The target is a metal-binding protein from Rhodobacterales, and the sequence used here may be a single domain of it. Its binding site combines an extended loop with neighbouring helix and strand residues.

Target sequence: MDRIVICSTCETGDGVRDGSGFAERLRMALGAGTLVQEHPCLSMCAQPLSLAFSAPGKATYLFAGIDPARDLDDTLAFAALYAAQPDGWIEDARGAGRLRFCLVGRVPA

Starting antibody Fv: VH: QVQLVQSGAEVKKPGSSVKVSCKASGYTFTSSYISWVRQAPGQGLEWIGGIRPRSDKTNYNAKFQGRVTITVDKSTTTAYMELSSLRSEDTAVYFCARTPPFTLDPLLDVWGQGTTVTVSS VL: DIQMTQSPSSLSASVGDRVTITCKASQSIDDFLAWYQQKPGKAPKFLIYADNRLQSGVPDRFSGSGSGTDFTLTISSLQPEDFATYFCQQYKSNPWTFGQGTKLEIK

The two are predicted to dock like this:
Amino acid sequence: MDRIVICSTCETGDGVRDGSGFAERLRMALGAGTLVQEHPCLSMCAQPLSLAFSAPGKATYLFAGIDPARDLDDTLAFAALYAAQPDGWIEDARGAGRLRFCLVGRVPA
Amino acid sequence: QVQLVQSGAEVKKPGSSVKVSCKASGYTFTSSYISWVRQAPGQGLEWIGGIRPRSDKTNYNAKFQGRVTITVDKSTTTAYMELSSLRSEDTAVYFCARTPPFTLDPLLDVWGQGTTVTVSS
Amino acid sequence: DIQMTQSPSSLSASVGDRVTITCKASQSIDDFLAWYQQKPGKAPKFLIYADNRLQSGVPDRFSGSGSGTDFTLTISSLQPEDFATYFCQQYKSNPWTFGQGTKLEIK
Repeated sequence: MDRIVICSTCETGDGVRDGSGFAERLRMALGAGTLVQEHPCLSMCAQPLSLAFSAPGKATYLFAGIDPARDLDDTLAFAALYAAQPDGWIEDARGAGRLRFCLVGRVPA
Repeated sequence: QVQLVQSGAEVKKPGSSVKVSCKASGYTFTSSYISWVRQAPGQGLEWIGGIRPRSDKTNYNAKFQGRVTITVDKSTTTAYMELSSLRSEDTAVYFCARTPPFTLDPLLDVWGQGTTVTVSS
Repeated sequence: DIQMTQSPSSLSASVGDRVTITCKASQSIDDFLAWYQQKPGKAPKFLIYADNRLQSGVPDRFSGSGSGTDFTLTISSLQPEDFATYFCQQYKSNPWTFGQGTKLEIK
């Protein structure tokens, strides 16, 4: 099962904690095949909002600097690319828009 | 430390084939797409095709389809491009280049030094 | 195929000048545009991707702008090492295609 972990306590530049709201919007848009979890810290507090994609046997992606007001559709697009790859290694993410610029790490399976 | 080192210059007759090698070092070979691009004398750049070393999946420019074969040897971290039925207009410098493993855009960040292929009778 | 047309084909400039090179795509390529620098006898050097994002180690006097079909590379204060040929490249769709190049020469 694919999993998205979102930092729930990180504040954007306005001091707003947008992680929980973003997670809820992701849950509403995603099917039951993707688990959206919140975690109080992903150790990326300098670059809010942070989130990670992972699944057993798949590559792990860490993103930072996600803009909750603008990046929902691009996050959903990346989720679809991730779901489509058995090993999670995405070689063409042009459809994920701004998320292309938010990647801080990718760990192979 | 990332480096692509290509085989030496070749002089070929029309109708023959050439196989150029591209030895990669300094990164995980299977994490990056490898492309081949050529440049005729005094001309611009032309993408020939590329390969995903992880899956051996190839993509070719339709202009070269049927004449080009791109392969990899994972044990030696080397990519190869073979161009057959050579013509004088295939005279060019042939480059290999990689897509970086940490960007999600398919761009060409590191290039080999180039291999000059001259086709003359 | 997407055609990439650069202007001008050559340009003479002096050290310290502001230089602008343009690139036009035959159809929209969104932001999927890269810029390369090539010196004689050398491989191209990657400068800019996604229209306006500088590769690590590229001086900030280089900038990219534009979207859709019309793109611009700007060098804000020309240095001696900047005299080279510049290529744009679209990477939206296969085949990837390059502009014909702009040769930047010392005046």

Binder residues carry H: for the heavy chain or L: for the light chain and are numbered sequentially along each; target residues have no prefix. The target loop presents Trp89, Glu91, Ala93 and Arg94, a helix supplies Arg100 and Phe101, and a strand supplies Arg106. All structures and changes in binding are computed predictions, with none measured in the laboratory. Each mutant is made from, and compared with, the best design so far, called the parent.

## Mutant 1: H:P106G

If H:P106G is made in the starting design, predicted binding goes down. H:Pro106, in CDR-H3, rests against Arg94 in the parent, whereas the mutant cannot be placed reliably on the target. Glycine removes the ring and frees the backbone, so both packing and loop shape may suffer. The parent is kept.

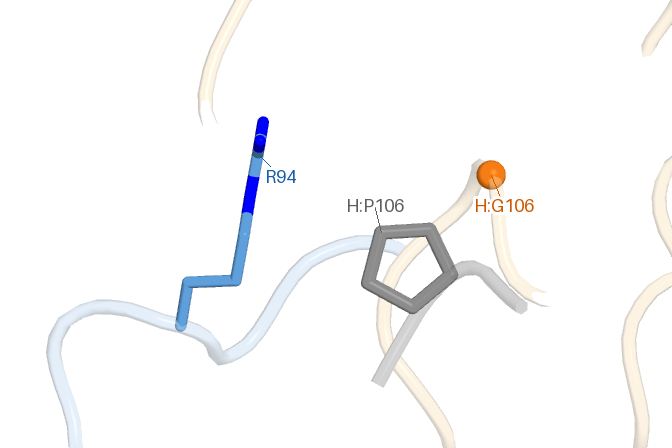
H:P106G overlaid on the parent's pose, with the old side chain in gray, the new residue in orange and target Arg94 in blue. Throughout, dashed lines are the polar contacts of just the one model drawn; the text counts only contacts that most of the models share.

## Mutant 2: H:P106D and L:D31F

Introducing H:P106D and L:D31F lowers the predicted affinity. In the parent, H:Pro106 touches Arg94 and L:Asp31, in CDR-L1, forms a salt bridge with Arg100. The mutant has no dependable modelled complex. Phenylalanine cannot preserve the charge pair, but the proline is lost too, and the effects cannot be separated. Neither substitution is retained.

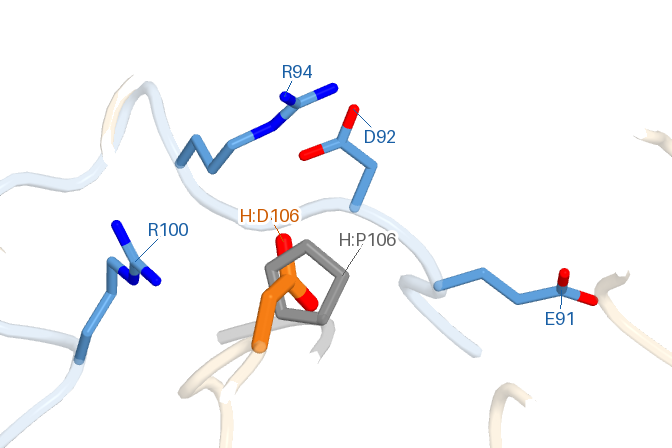
H:P106D with target Glu91, Asp92, Arg94 and Arg100.

## Mutant 3: H:L104W

H:L104W is predicted to be roughly neutral for binding. H:Leu104, in CDR-H3, sits among Phe78, Ala93, Arg100 and Leu103 and shares a backbone-to-backbone hydrogen bond with Ala93. Tryptophan keeps those neighbours and also reaches Tyr61, Phe63, Glu91 and Asp92, exchanging the Ala93 bond for one to the Ile90 backbone. The pocket appears to accept a larger hydrophobic group without rewarding it, and leucine stays.

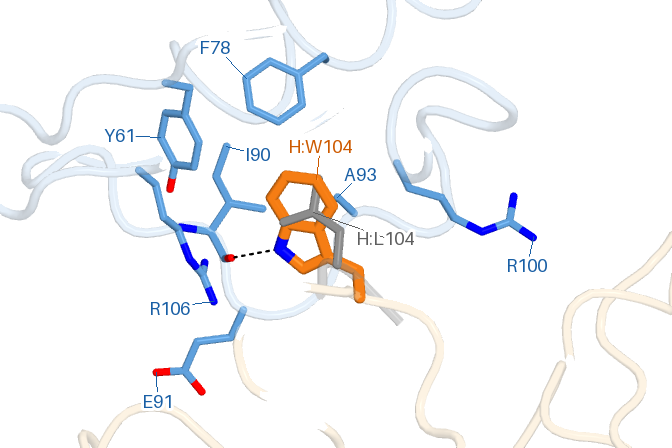
H:L104W with target Tyr61, Phe78, Ile90, Glu91, Ala93, Arg100 and Arg106.

## Mutant 4: H:R54F and L:A50E

The combination of H:R54F and L:A50E is expected to leave the antibody less able to bind. In the parent, H:Arg54 of CDR-H2 lies against Trp89, and L:Ala50 of CDR-L2 against Phe101. The mutant's placement is uncertain. Removing a positive charge near the target loop's acidic residues could be costly, as could putting a carboxylate beside Phe101. The parent is unchanged.

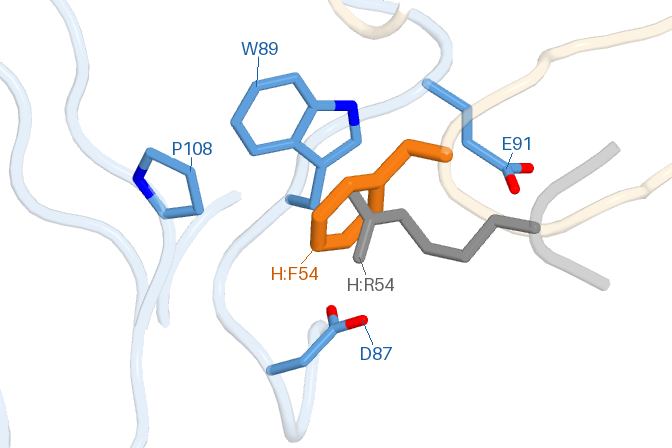
H:R54F with target Asp87, Trp89, Glu91 and Pro108.

## Mutant 5: H:T103F

Given H:T103F, modelled binding drops. H:Thr103, in CDR-H3, only grazes Arg106, and the mutant yields no trustworthy complex, so contacts do not explain the loss. A bulky ring may disturb the loop next to H:Leu104. Threonine is retained.

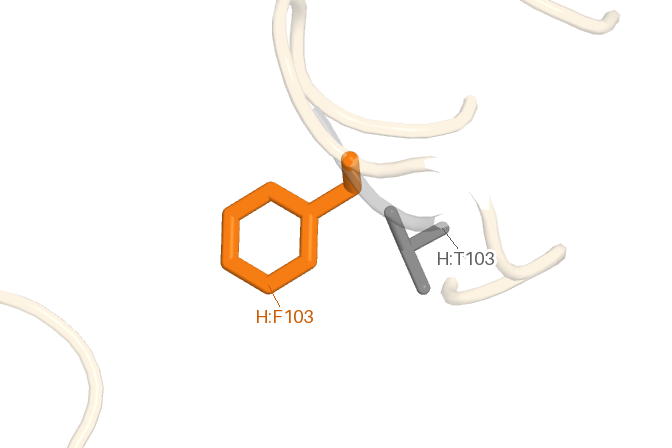
H:T103F, with no target residue near enough to be drawn.

## Mutant 6: L:K92R

With L:K92R, predicted binding stays about the same. Lysine and arginine at this CDR-L3 position both hydrogen-bond to Arg94 through their backbone, which probably explains why a conservative side-chain exchange matters little. The substitution is not carried forward.

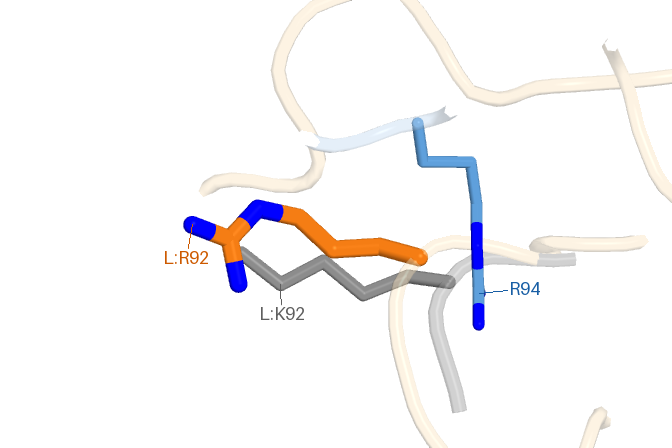
L:K92R with target Arg94.

## Mutant 7: H:F102E

Introducing H:F102E raises the predicted affinity. Both the old and the new CDR-H3 residue make only marginal contact with Leu103 and Arg106, and H:Leu104 loses its packing against Phe78, so direct contacts do not account for the gain. Glutamate may suit the arginine-rich surface better than a phenyl ring with little to pack against. This mutant becomes the parent.

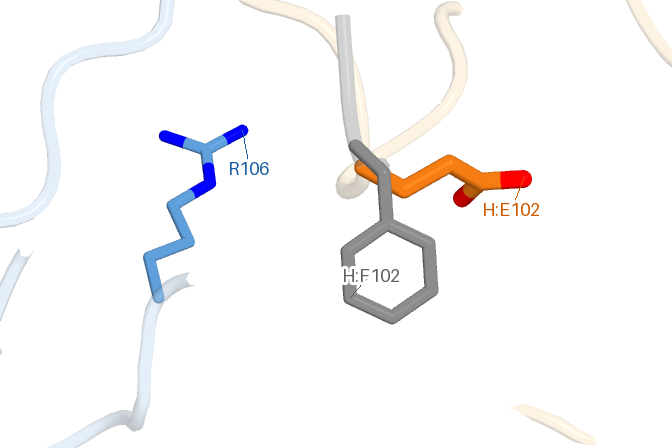
H:F102E with target Arg106.

## Mutant 8: H:S31I and H:L107I

Together, H:S31I and H:L107I are computed to be favorable for binding. In CDR-H1, H:Ser31 already touches Trp89; H:Ile31 keeps that contact and adds a hydrogen bond to it from its own backbone. Neither H:Leu107 nor H:Ile107, in CDR-H3, contacts the target consistently, and H:Asp105 ceases to pack against Arg100.

Isoleucine plausibly offers the Trp89 indole a better nonpolar partner, but an indirect effect of H:Ile107 on loop shape cannot be excluded. Both substitutions pass into the new parent.

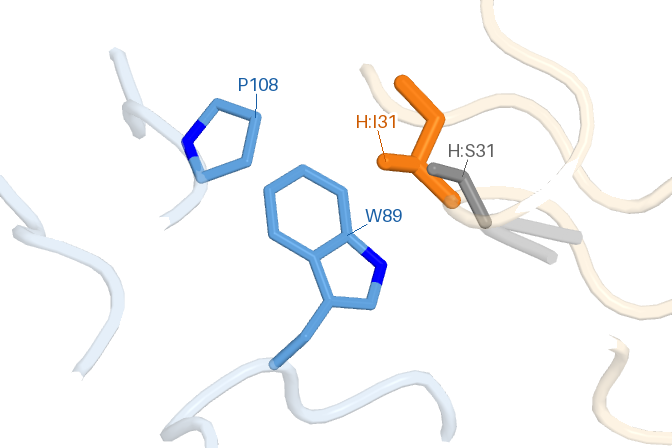
H:S31I with target Trp89 and Pro108.

## Mutant 9: H:Y33H and L:Y91Q

The mutant carrying H:Y33H and L:Y91Q is expected to be far less able to bind. In the parent, the backbone of H:Tyr33 in CDR-H1 hydrogen-bonds to Glu91, while L:Tyr91 in CDR-L3 holds Arg94 by packing and a backbone hydrogen bond. No reliable binding arrangement emerges for the mutant. Either smaller, polar replacement could weaken the hold on the target loop, and both are discarded.

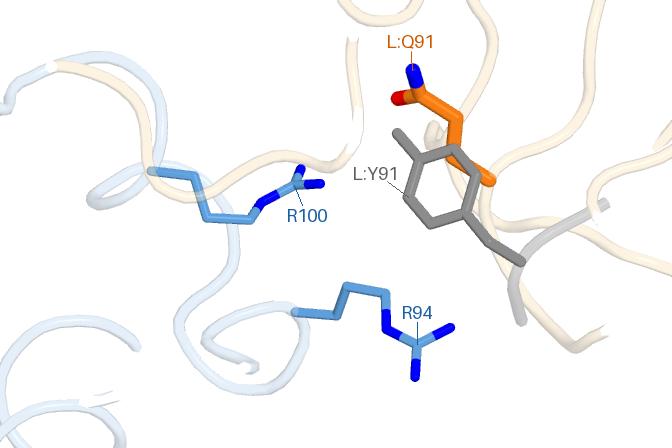
L:Y91Q with target Arg94 and Arg100.

## Mutant 10: H:T103V and H:L104V

Given H:T103V and H:L104V, predicted binding drops sharply. In the current parent, the H:Thr103 backbone hydrogen-bonds to Arg106, which H:Val103 merely brushes. H:Val104 keeps the Ala93 backbone bond and packing against Ala93 and Arg100, but loses leucine's contacts with Phe63 and Leu103. H:Asp105 regains its packing against Arg100.

Valine may be too short to fill the pocket that accepts leucine and tryptophan, although the change at H:Thr103 may also contribute. The parent is kept.

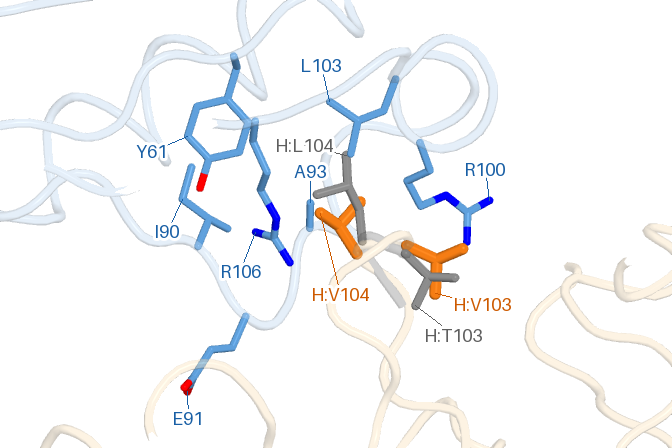
H:T103V and H:L104V with target Tyr61, Ile90, Glu91, Ala93, Arg100, Leu103 and Arg106.

## Mutant 11: L:Y91T

If L:Y91T is made alone, predicted binding falls steeply. L:Tyr91 packs against Arg94 and bonds to it through the backbone, whereas the threonine mutant cannot be positioned with confidence. This isolates the tyrosine as important, probably because its large ring supports Arg94 or the surrounding binder loops in a way a short side chain cannot. Tyrosine stays.

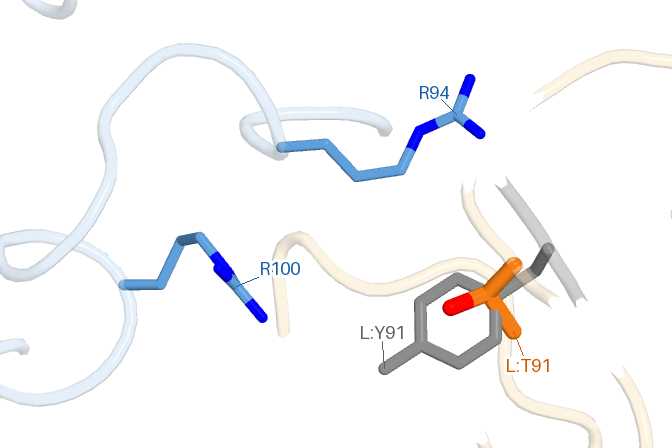
L:Y91T overlaid on the parent's pose, with target Arg94 and Arg100.

## Mutant 12: L:R53K

Introducing L:R53K leaves the predicted affinity essentially unchanged. L:Arg53, in CDR-L2, lies against Phe101, and lysine does the same. Either long aliphatic stem seems an adequate partner for the ring. The parent keeps arginine.

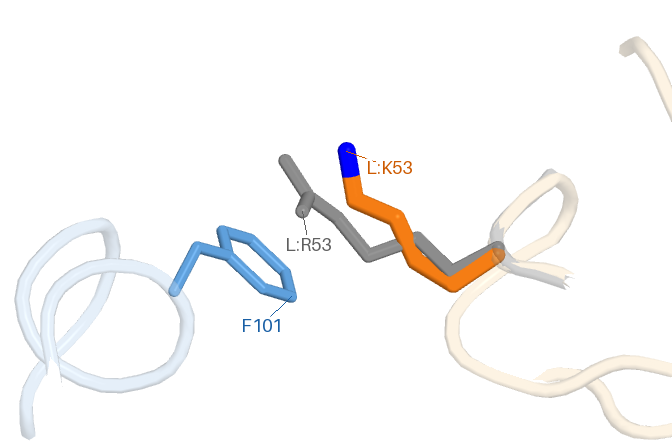
L:R53K with target Phe101.

## Mutant 13: L:F32P

L:F32P is predicted to be unfavorable for binding. L:Phe32, in CDR-L1, contacts both Arg94 and Arg100, while proline reaches only Arg94. Renewed packing of H:Asp105 against Arg100 does not make up the difference. A broad aromatic face likely spans the two arginines better, and proline may also distort the loop. The substitution is dropped.

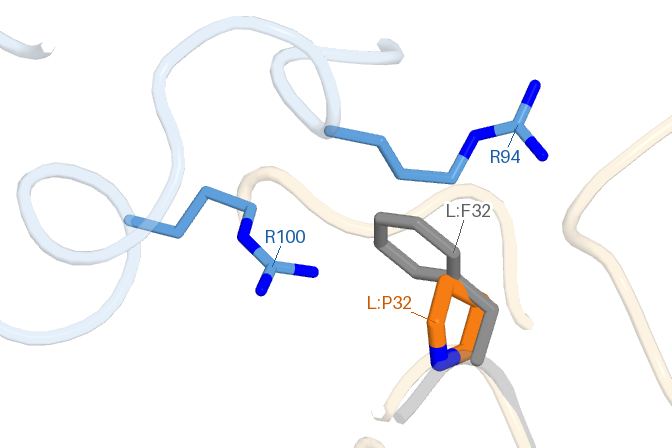
L:F32P with target Arg94 and Arg100.

## Mutant 14: L:R53I

The L:R53I mutant is expected to bind about as well as the parent. Isoleucine preserves arginine's contact with Phe101 despite having no charge. Together with the lysine result, this suggests that the contact depends on simple packing and does not need a basic group. The parent is unchanged.

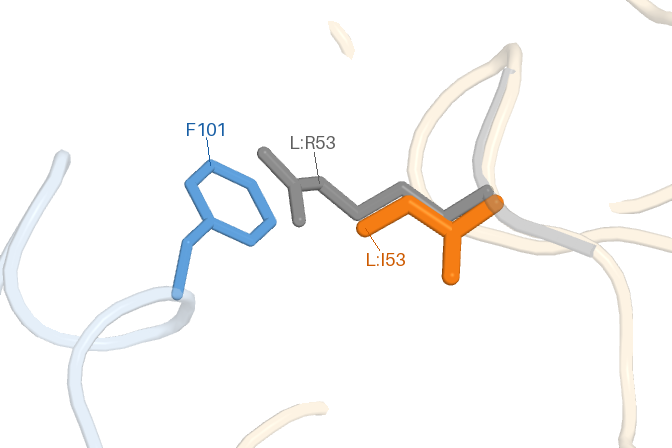
L:R53I with target Phe101.

## Mutant 15: H:P100S

Given H:P100S, modelled binding rises. H:Pro100, in CDR-H3, scarcely reaches Arg106, and serine has no persistent target contact. Elsewhere, H:Arg52 gains a hydrogen bond to Gln85, H:Arg54 shifts its packing from Asp87 to Trp89, and H:Asp105 packs against Arg100 again. H:Pro101 loses contact with Trp89, and H:Thr103 loses its backbone bond to Arg106.

The benefit appears indirect, perhaps because a less constrained loop lets the interface settle differently. This mutant becomes the parent.

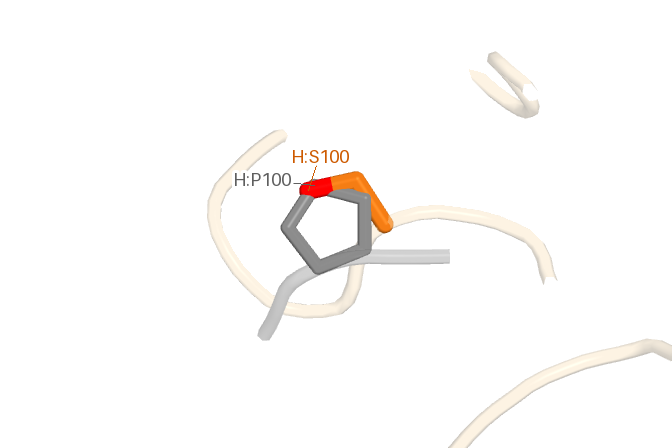
H:P100S, with no target residue close enough to be shown.

## Mutant 16: L:R53N and L:Y91V

If L:R53N and L:Y91V are made together, predicted binding goes down by a large margin. L:Asn53 still touches Phe101. L:Val91 retains the backbone hydrogen bond to Arg94 but loses tyrosine's packing, and H:Arg52 loses a hydrogen bond to the Trp89 backbone. Earlier single mutants point to L:Y91V as the likelier cause, although neither substitution is tested alone. The parent is kept.

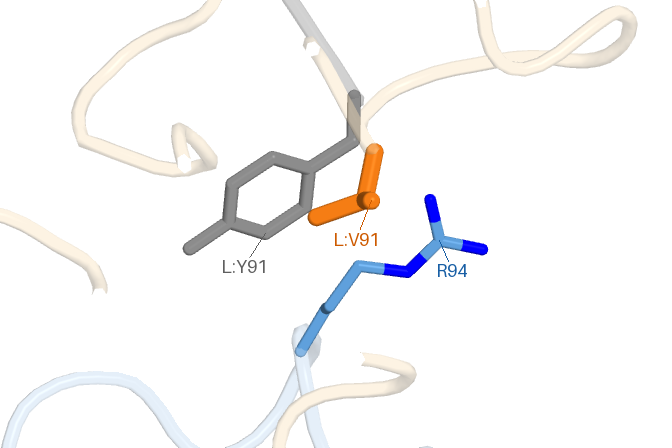
L:Y91V with target Arg94.

## Final design

The best design is mutant 15, which carries H:S31I, H:P100S, H:F102E and H:L107I with an unchanged light chain. Its predicted binding is far better than that of the starting design.

Final sequence: VH: QVQLVQSGAEVKKPGSSVKVSCKASGYTFTISYISWVRQAPGQGLEWIGGIRPRSDKTNYNAKFQGRVTITVDKSTTTAYMELSSLRSEDTAVYFCARTSPETLDPILDVWGQGTTVTVSS VL: DIQMTQSPSSLSASVGDRVTITCKASQSIDDFLAWYQQKPGKAPKFLIYADNRLQSGVPDRFSGSGSGTDFTLTISSLQPEDFATYFCQQYKSNPWTFGQGTKLEIK

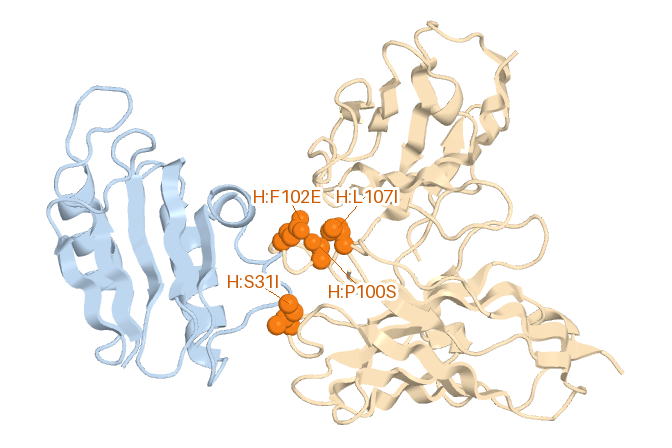
The final complex, with the target in pale blue, the binder in pale orange and the side chains that differ from the start as orange spheres.

## What the predictions favor

Around Arg94 and Arg100, the predictions favor aromatic packing supported by acidic side chains. L:Tyr91 and L:Phe32 supply the rings, H:Pro106 packs against Asp92 and Arg94, and L:Asp31 and H:Asp105 form salt bridges with Arg100. The pocket lined by Phe63, Ala93, Arg100 and Leu103 suits a large hydrophobic residue, with H:Leu104 sufficient and tryptophan tolerated.

Along the target loop, the best design places H:Ile31 against Trp89 and pairs H:Arg52 with Glu91 and H:Arg54 with Asp87, although no mutant isolates these contributions. In CDR-H3, H:Ser100 and H:Glu102 are preferred to proline and phenylalanine despite little direct contact. L:Arg53 tolerates other side chains that reach Phe101, and L:Lys92, which bonds through its backbone, accepts arginine.

The predictions argue most clearly against replacing L:Tyr91 with a smaller, nonaromatic residue. They also disfavor proline in place of L:Phe32, a bulky ring in place of H:Thr103, loss of H:Pro106 and, less certainly, shortening H:Leu104.